A minibinder against leucine-responsive regulatory protein

We start with a 66-residue helical minibinder, modelled against the leucine-responsive regulatory protein of Pseudomonadota.

The target: MMKLDAWDKKILTLLQRNNRLSQREIADRISLSPSAVNRRIAALEDAGVIKGSVSLVDASKVGRPITIMVQVTIENERLDLLEEDKQRFVNCPQVQQVYYVTGDFDFLLVINVRDMAEYDALTRELFFASGNIKSFRTIVSMQNAKQEMTVIIE

The starting design: SEEERAFKQLFDGFHYNLANARDLEAAKDVLEKFKETFKGKPKYQQYVTLMDNIFAYFKEKYEREQ

Here is the predicted structure of the unmutated complex.
Amino acid sequence: MMKLDAWDKKILTLLQRNNRLSQREIADRISLSPSAVNRRIAALEDAGVIKGSVSLVDASKVGRPITIMVQVTIENERLDLLEEDKQRFVNCPQVQQVYYVTGDFDFLLVINVRDMAEYDALTRELFFASGNIKSFRTIVSMQNAKQEMTVIIE
Amino acid sequence: SEEERAFKQLFDGFHYNLANARDLEAAKDVLEKFKETFKGKPKYQQYVTLMDNIFAYFKEKYEREQ
């Protein structure tokens, strides 16, 4: 596991806040050379600490305003059937997040859709068509009070 | 709002009775109350269609299990 020093943490914090900062801009803020910043960023990418870079898009402004959480209970926890269910959820473009969880159900899905008709179609593909789904419970977000992709780096 | 509280209560009650309690009669009663409560309110009609389809799925599933 790569050990992060204070400069690595400052770089990660700045990049999570604004990924459009140049190496020079970062260097000026944390008192390193631009070449040292570049080498540290490359190392963070090589180690998988930086997984990638993307723009954050507000789903409601691109026609998918409805967020749905689904609690899924499977019939059989046999590893091959579990993996098939998981891959079906992961491969669905509307499914934004998939968690295999503890508690009263097995998977928690986070889904963004245009409307309930789209979700209805997804339930057929994700749940109805599978013989291994015991139950699912639909939870509609009434307000996305906070929906963050960043992590605290101390 | 009063409207949002009614939606949450009836939507949650439907799914609880259907998926958790496995009580088709109770789930159907809540669904019918949802339809009556939001009659004439276009905003909620897409939920009625969804709930009808989910009810039919669980009904078939539970009947097959007997």
């Amino acid at each position: 596991m790569m050990k992060l020093d204070a400069w690595d943490k400052k770089i990660l914090t700045l990049l999570q806040r604004n990924n459009r900062l140049s190496q020079r801009e970062i260097a000026d803020r944390i008192s390193l050379s631009p070449s040292a910043v570049n080498r540290r960023i490359a190392a963070l990418e090589d180690a998988g600490v930086i997984k990638g870079s993307v723009s954050l898009v507000d789903a409601s402004k691109v026609g998918r305003p409805i967020t749905i959480m689904v609690q899924v209970t499977i019939e059989n926890e046999r590893l091959d059937l579990l993996e098939e269910d998981k891959q079906r959820f992961v491969n669905c473009p509307q499914v934004q997040q998939v968690y295999y969880v503890t508690g009263d159900f097995d998977f928690l899905l986070v889904i963004n859709v245009r409307d309930m008709a789209e979700y209805d179609a997804l339930t057929r593909e994700l749940f109805f068509a599978s013989g291994n789904i015991k139950s699912f419970r639909t939870i509609v977000s009434m307000q996305n009070a906070k929906q963050e992709m960043t992590v605290i780096i101390e | 709002s009063e409207e949002e509280r009614a939606f949450k209560q009836l939507f949650d009650g439907f799914h609880y009775n259907l998926a958790n309690a496995r009580d088709l009669e109770a789930a159907k009663d809540v669904l019918e109350k949802f339809k009556e409560t939001f009659k004439g309110k276009p905003k909620y009609q897409q939920y009625v269609t969804l709930m009808d389809n989910i009810f039919a799925y669980f009904k078939e599933k539970y009947e097959r299990e007997q």

The binder sits on the target through two helices. Its first helix lies along the target's strand residues R137, T138 and V140 and reaches loop residue M142. Its third runs from the target's helical M116, Y119 and D120, past F128 and F136, to E75. Every structure and outcome here comes from computation, and none has been checked by experiment. Each step changes the binder of the best design so far and is compared with that design.

Step 1. F58I ranks worse. The binder's F58 rests against the target's S135 and F136, whereas isoleucine only grazes F128 and F136, and the neighbouring Y57 loses its hold on F136 too. A flat ring probably covers this stretch of strand better than a short, branched side chain.

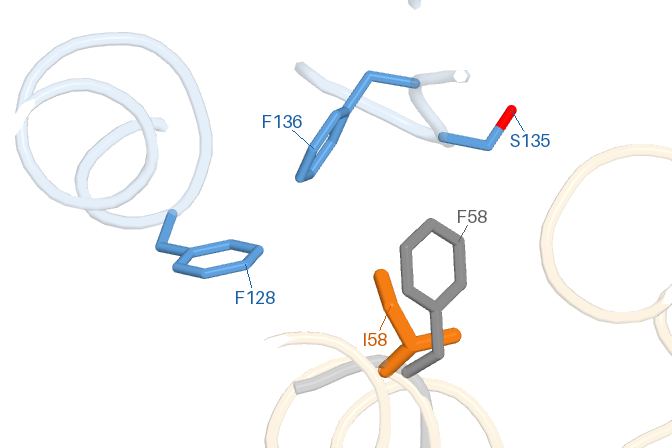
F58I near the target's F128, S135 and F136, with the old side chain gray, the new one orange and target residues blue. Dashes in these pictures mark polar contacts in a single prediction; the description keeps to bonds found in a majority of the models.

Step 2. F11L+Y16E also ranks worse. Leucine hardly reaches the target's T138 and V140, which F11 covers, while E16 turns a faint contact with the target's R137 into a salt bridge. Lost nonpolar contact may outweigh the new charge pair, but we cannot separate the two replacements.

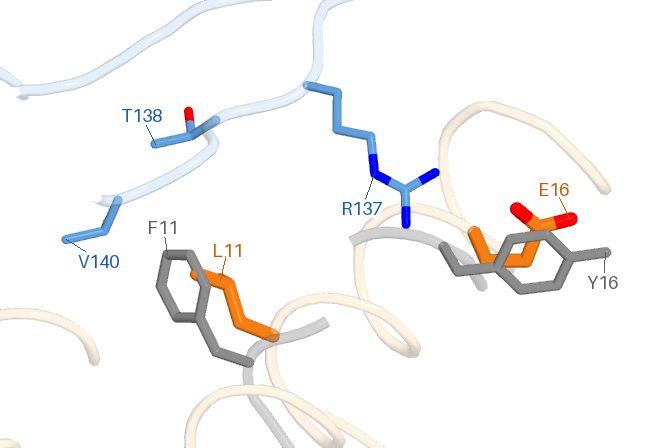
F11L+Y16E beside the target's R137, T138 and V140.

Step 3. With N20D, the design ranks worse. A hydrogen bond to the target's R137 becomes a salt bridge, so the contacts alone do not explain the result. One possibility is that burying a charge here costs more than the pairing returns.

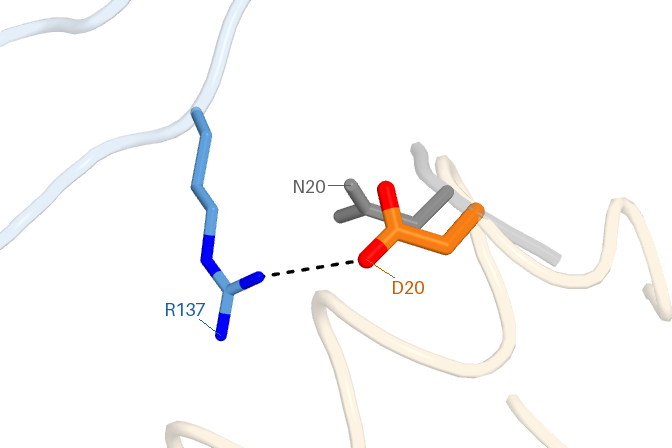
N20D and the target's R137.

Step 4. Q46Y ranks worse. Glutamine touches the target's M116 and hydrogen-bonds to its backbone. Tyrosine leans on M116 and A117 without that bond, and farther along the helix the binder's K61 loses its salt bridge to the target's E75. The bulky ring may shift how the helix sits.

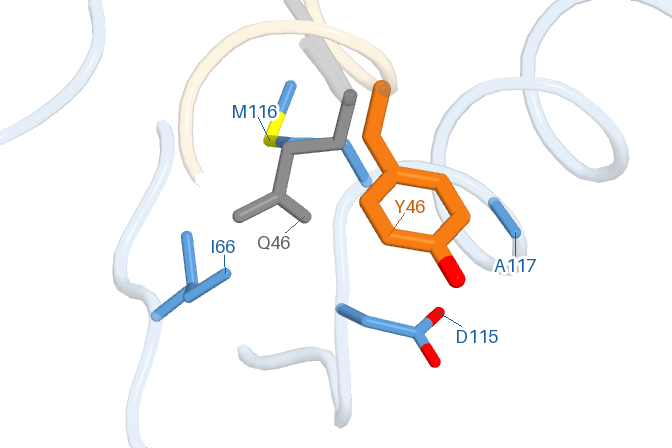
Q46Y among the target's I66, D115, M116 and A117.

Step 5. I54W ranks far worse. Isoleucine nestles against the target's F136, but with tryptophan no reliable bound arrangement emerges. The likely reason is that the double ring has no room in the middle of the interface.

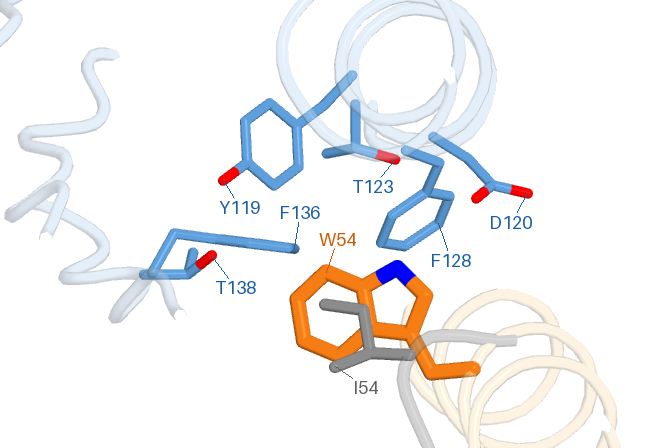
I54W with the target's Y119, D120, T123, F128, F136 and T138.

Step 6. The pair Q46R+E65Q ranks worse. Arginine gives up the backbone bond to the target's M116 and only brushes that residue. Q65 trades a like-charge encounter with the target's E75 for a hydrogen bond, which looks helpful, but its own effect is unknown.

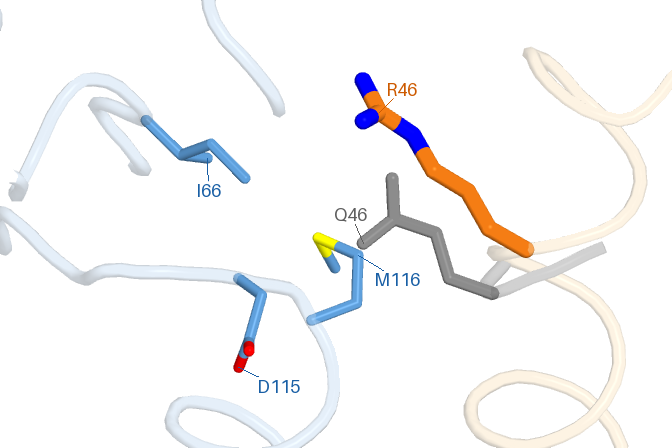
Q46R near the target's I66, D115 and M116.

Step 7. For F58H, the ranking is worse. Histidine keeps the ring contacts with the target's S135 and F136 and adds a hydrogen bond to the F136 backbone. However, the binder's K61 loses its salt bridge, and its R22 comes near the target's like-charged K134. These electrostatic changes may offset the gain.

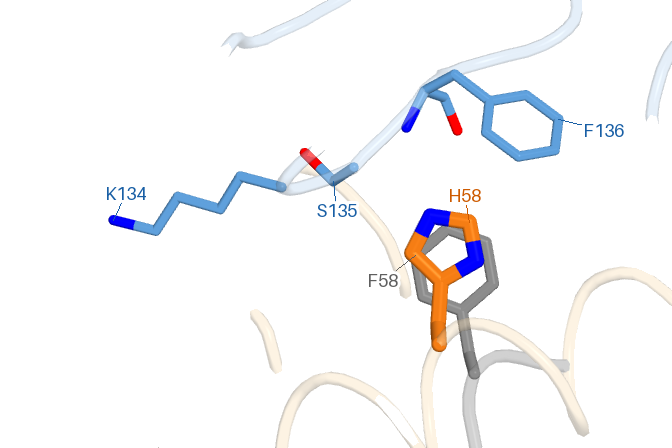
F58H alongside the target's K134, S135 and F136.

Step 8. Y57W ranks better. Tryptophan retains tyrosine's contacts with the target's F128 and F136 and also reaches I133. Its broader ring seems to cover this hydrophobic patch more fully, and we carry W57 forward.

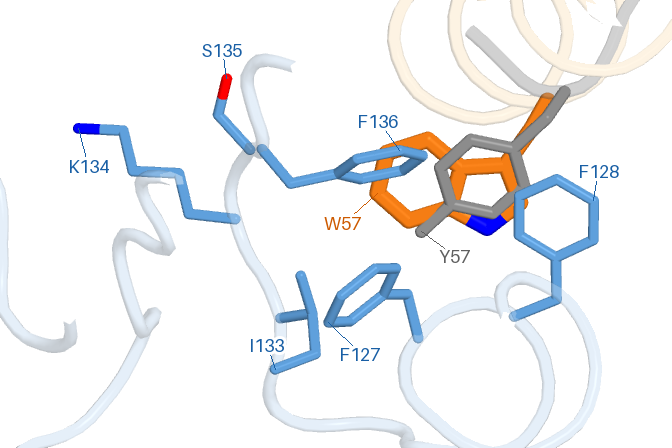
Y57W with the target's F127, F128, I133, K134, S135 and F136.

Step 9. Q46F ranks worse. Phenylalanine still lies against the target's M116 but cannot bond to its backbone as glutamine does. Taken with tyrosine and arginine, this suggests that large side chains fit poorly here.

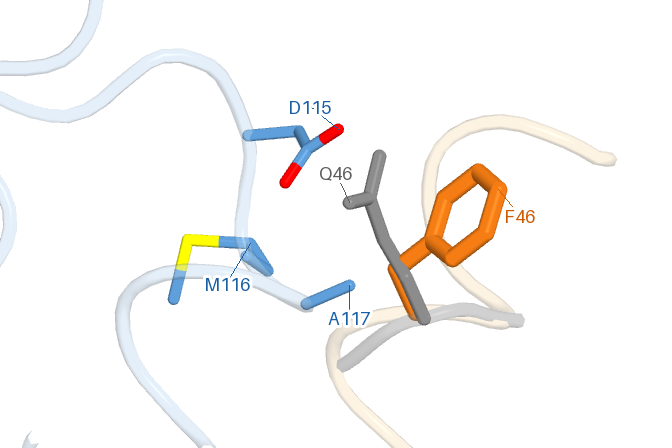
Q46F beside the target's D115, M116 and A117.

Step 10. With I54L, the design ranks far worse. Both isomers contact the target's F136, yet the surroundings shift. The binder's Y47 and L50 gain contacts with the target's V140 and M116, while its W57 leaves I133 and its N20 releases R137. This hints at sensitivity to side-chain shape, though it hardly explains so large a drop.

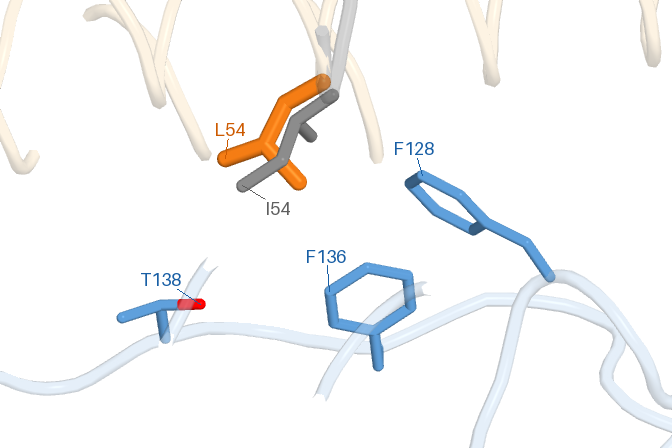
I54L near the target's F128, F136 and T138.

Step 11. H15T ranks better. Histidine lies against the target's R137 and T138, while threonine both touches R137 and hydrogen-bonds to it. The binder's A19 now meets R137 too, and D12 forms a backbone hydrogen bond with it, although N20 loses its bond. A small polar residue apparently lets the arginine settle against the helix, and T15 stays.

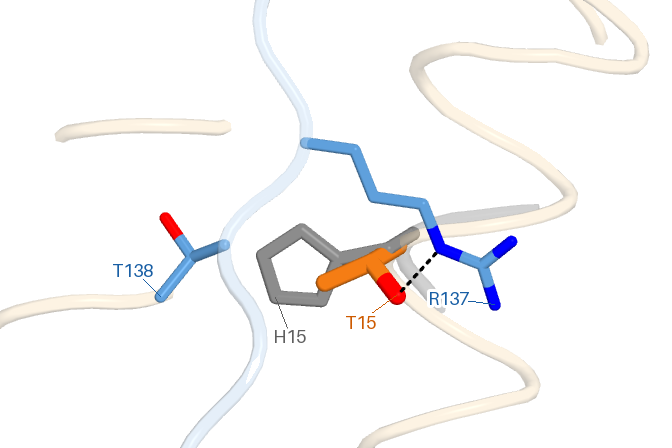
H15T next to the target's R137 and T138.

Step 12. F11Y+D12M ranks far worse. Tyrosine keeps the target's V140 but loses T138, and M12 is left skimming R137 without the backbone bond. The binder's T15 and A19 also stop nestling against R137. The first helix seems to be unseated, and either replacement could be responsible.

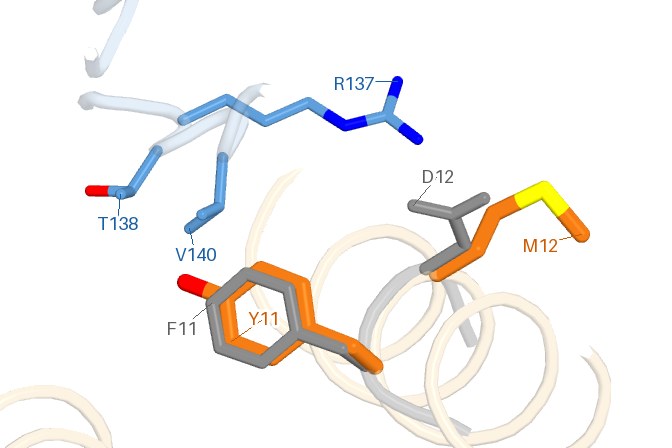
F11Y+D12M with the target's R137, T138 and V140.

Step 13. F58H, now alongside W57 and T15, ranks about the same, so F58 remains. Histidine again keeps the target's S135 and F136 and bonds to the F136 backbone. This time the binder's K61 retains its salt bridge, which may explain the difference from step 7.

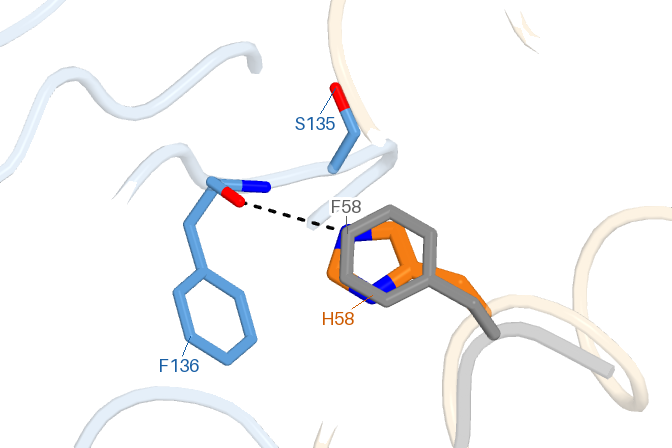
F58H against the target's S135 and F136.

Step 14. K61E ranks worse. Lysine pairs with the target's E75, bonds to the I133 backbone and lies along K134, whereas glutamate makes no lasting contact. Reversing the charge beside E75 plausibly turns attraction into repulsion.

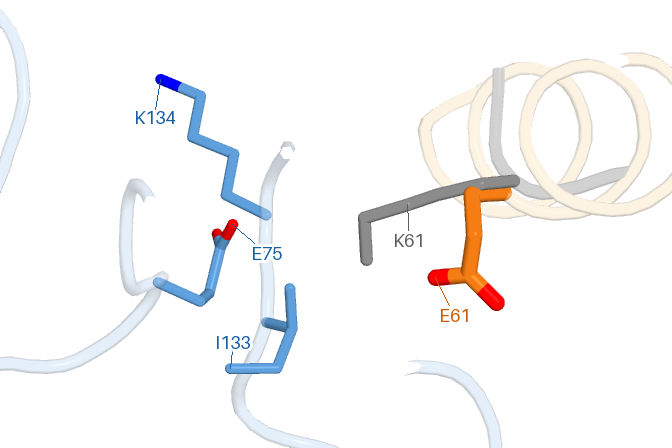
K61E near the target's E75, I133 and K134.

Step 15. D12S leaves the ranking about the same, and we keep D12. Both residues form a backbone hydrogen bond with the target's R137, which suggests that the aspartate's charge matters little.

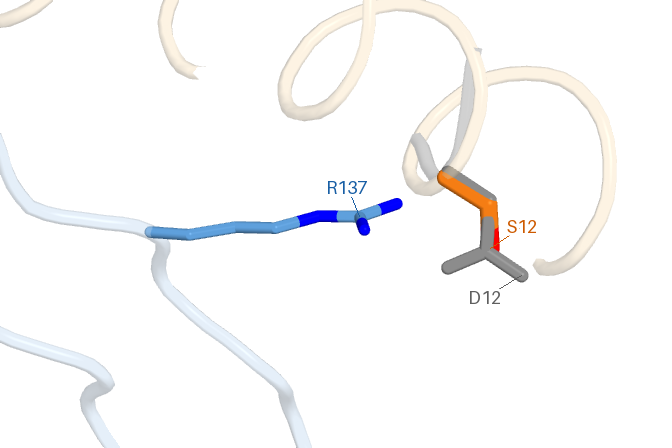
D12S and the target's R137.

Step 16. Q46G+I54Q ranks better, and both replacements are kept. Glycine gives up the backbone bond to the target's M116 and scarcely touches it, so that bond is dispensable in this combination. Q54 preserves the contact with the target's F136 and adds a hydrogen bond to T138. A slender, flexible amide may suit this partly polar spot, but neither replacement is tested alone.

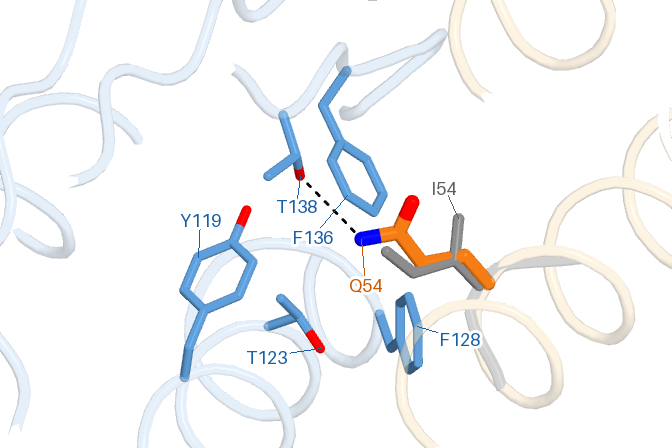
I54Q among the target's Y119, T123, F128, F136 and T138.

Step 17. F7Q ranks far worse. Phenylalanine rests on the target's M142, and with glutamine the binder finds no dependable placement. Aromatic rings pair well with methionine, so this contact may anchor the start of the first helix.

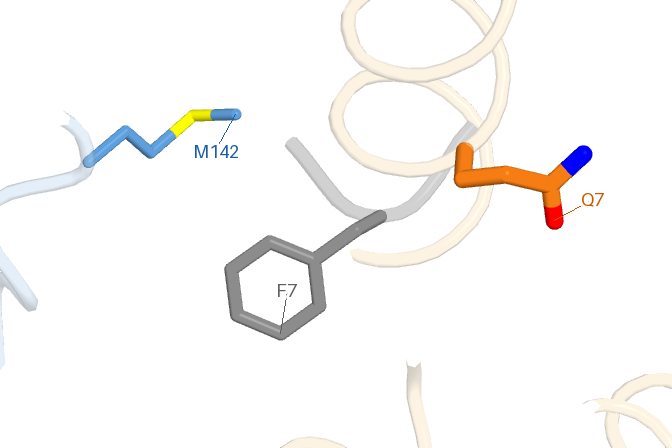
F7Q beside the target's M142.

The best design overall comes from step 16 and carries H15T+Q46G+I54Q+Y57W. It ranks far better than the start, and its interface is predicted with confidence.

The final design: SEEERAFKQLFDGFTYNLANARDLEAAKDVLEKFKETFKGKPKYQGYVTLMDNQFAWFKEKYEREQ

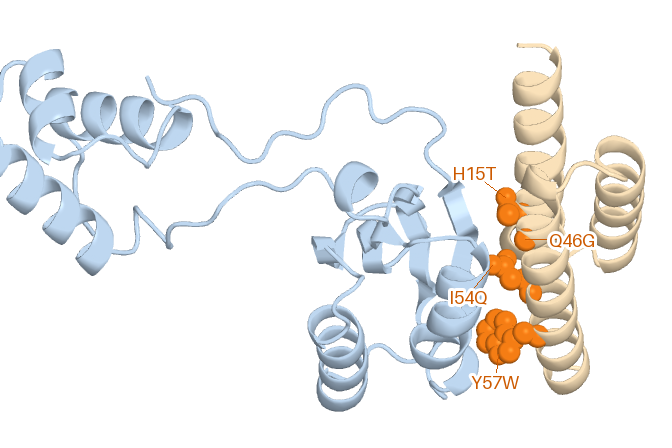
The final complex, with the target pale blue, the binder pale orange and side chains that differ from the start shown as orange spheres.

So what does this target want? The predictions favor aromatic cover for its nonpolar surfaces: binder F7 on M142, F11 over T138 and V140, W57 across F128, I133 and F136, and a ring at 58 against S135 and F136. The case for F11 is less direct, since it only changes together with another residue.

Around those rings, the predictions favor well-placed polar groups: binder T15 at the target's R137, and a positive K61 facing E75. Glutamine at 54, reaching the target's T138, is favored together with glycine at 46. The binder's Y47, L50 and N53 hold the target's helix around M116 and D120, though no step tests them.

The models argue against large residues at binder position 46, tryptophan or leucine at 54, giving up the ring at 7 or 58, and a negative charge at 61. They also give no support for adding acidic residues simply to pair with the target's R137, since neither design that gains such a salt bridge ranks better.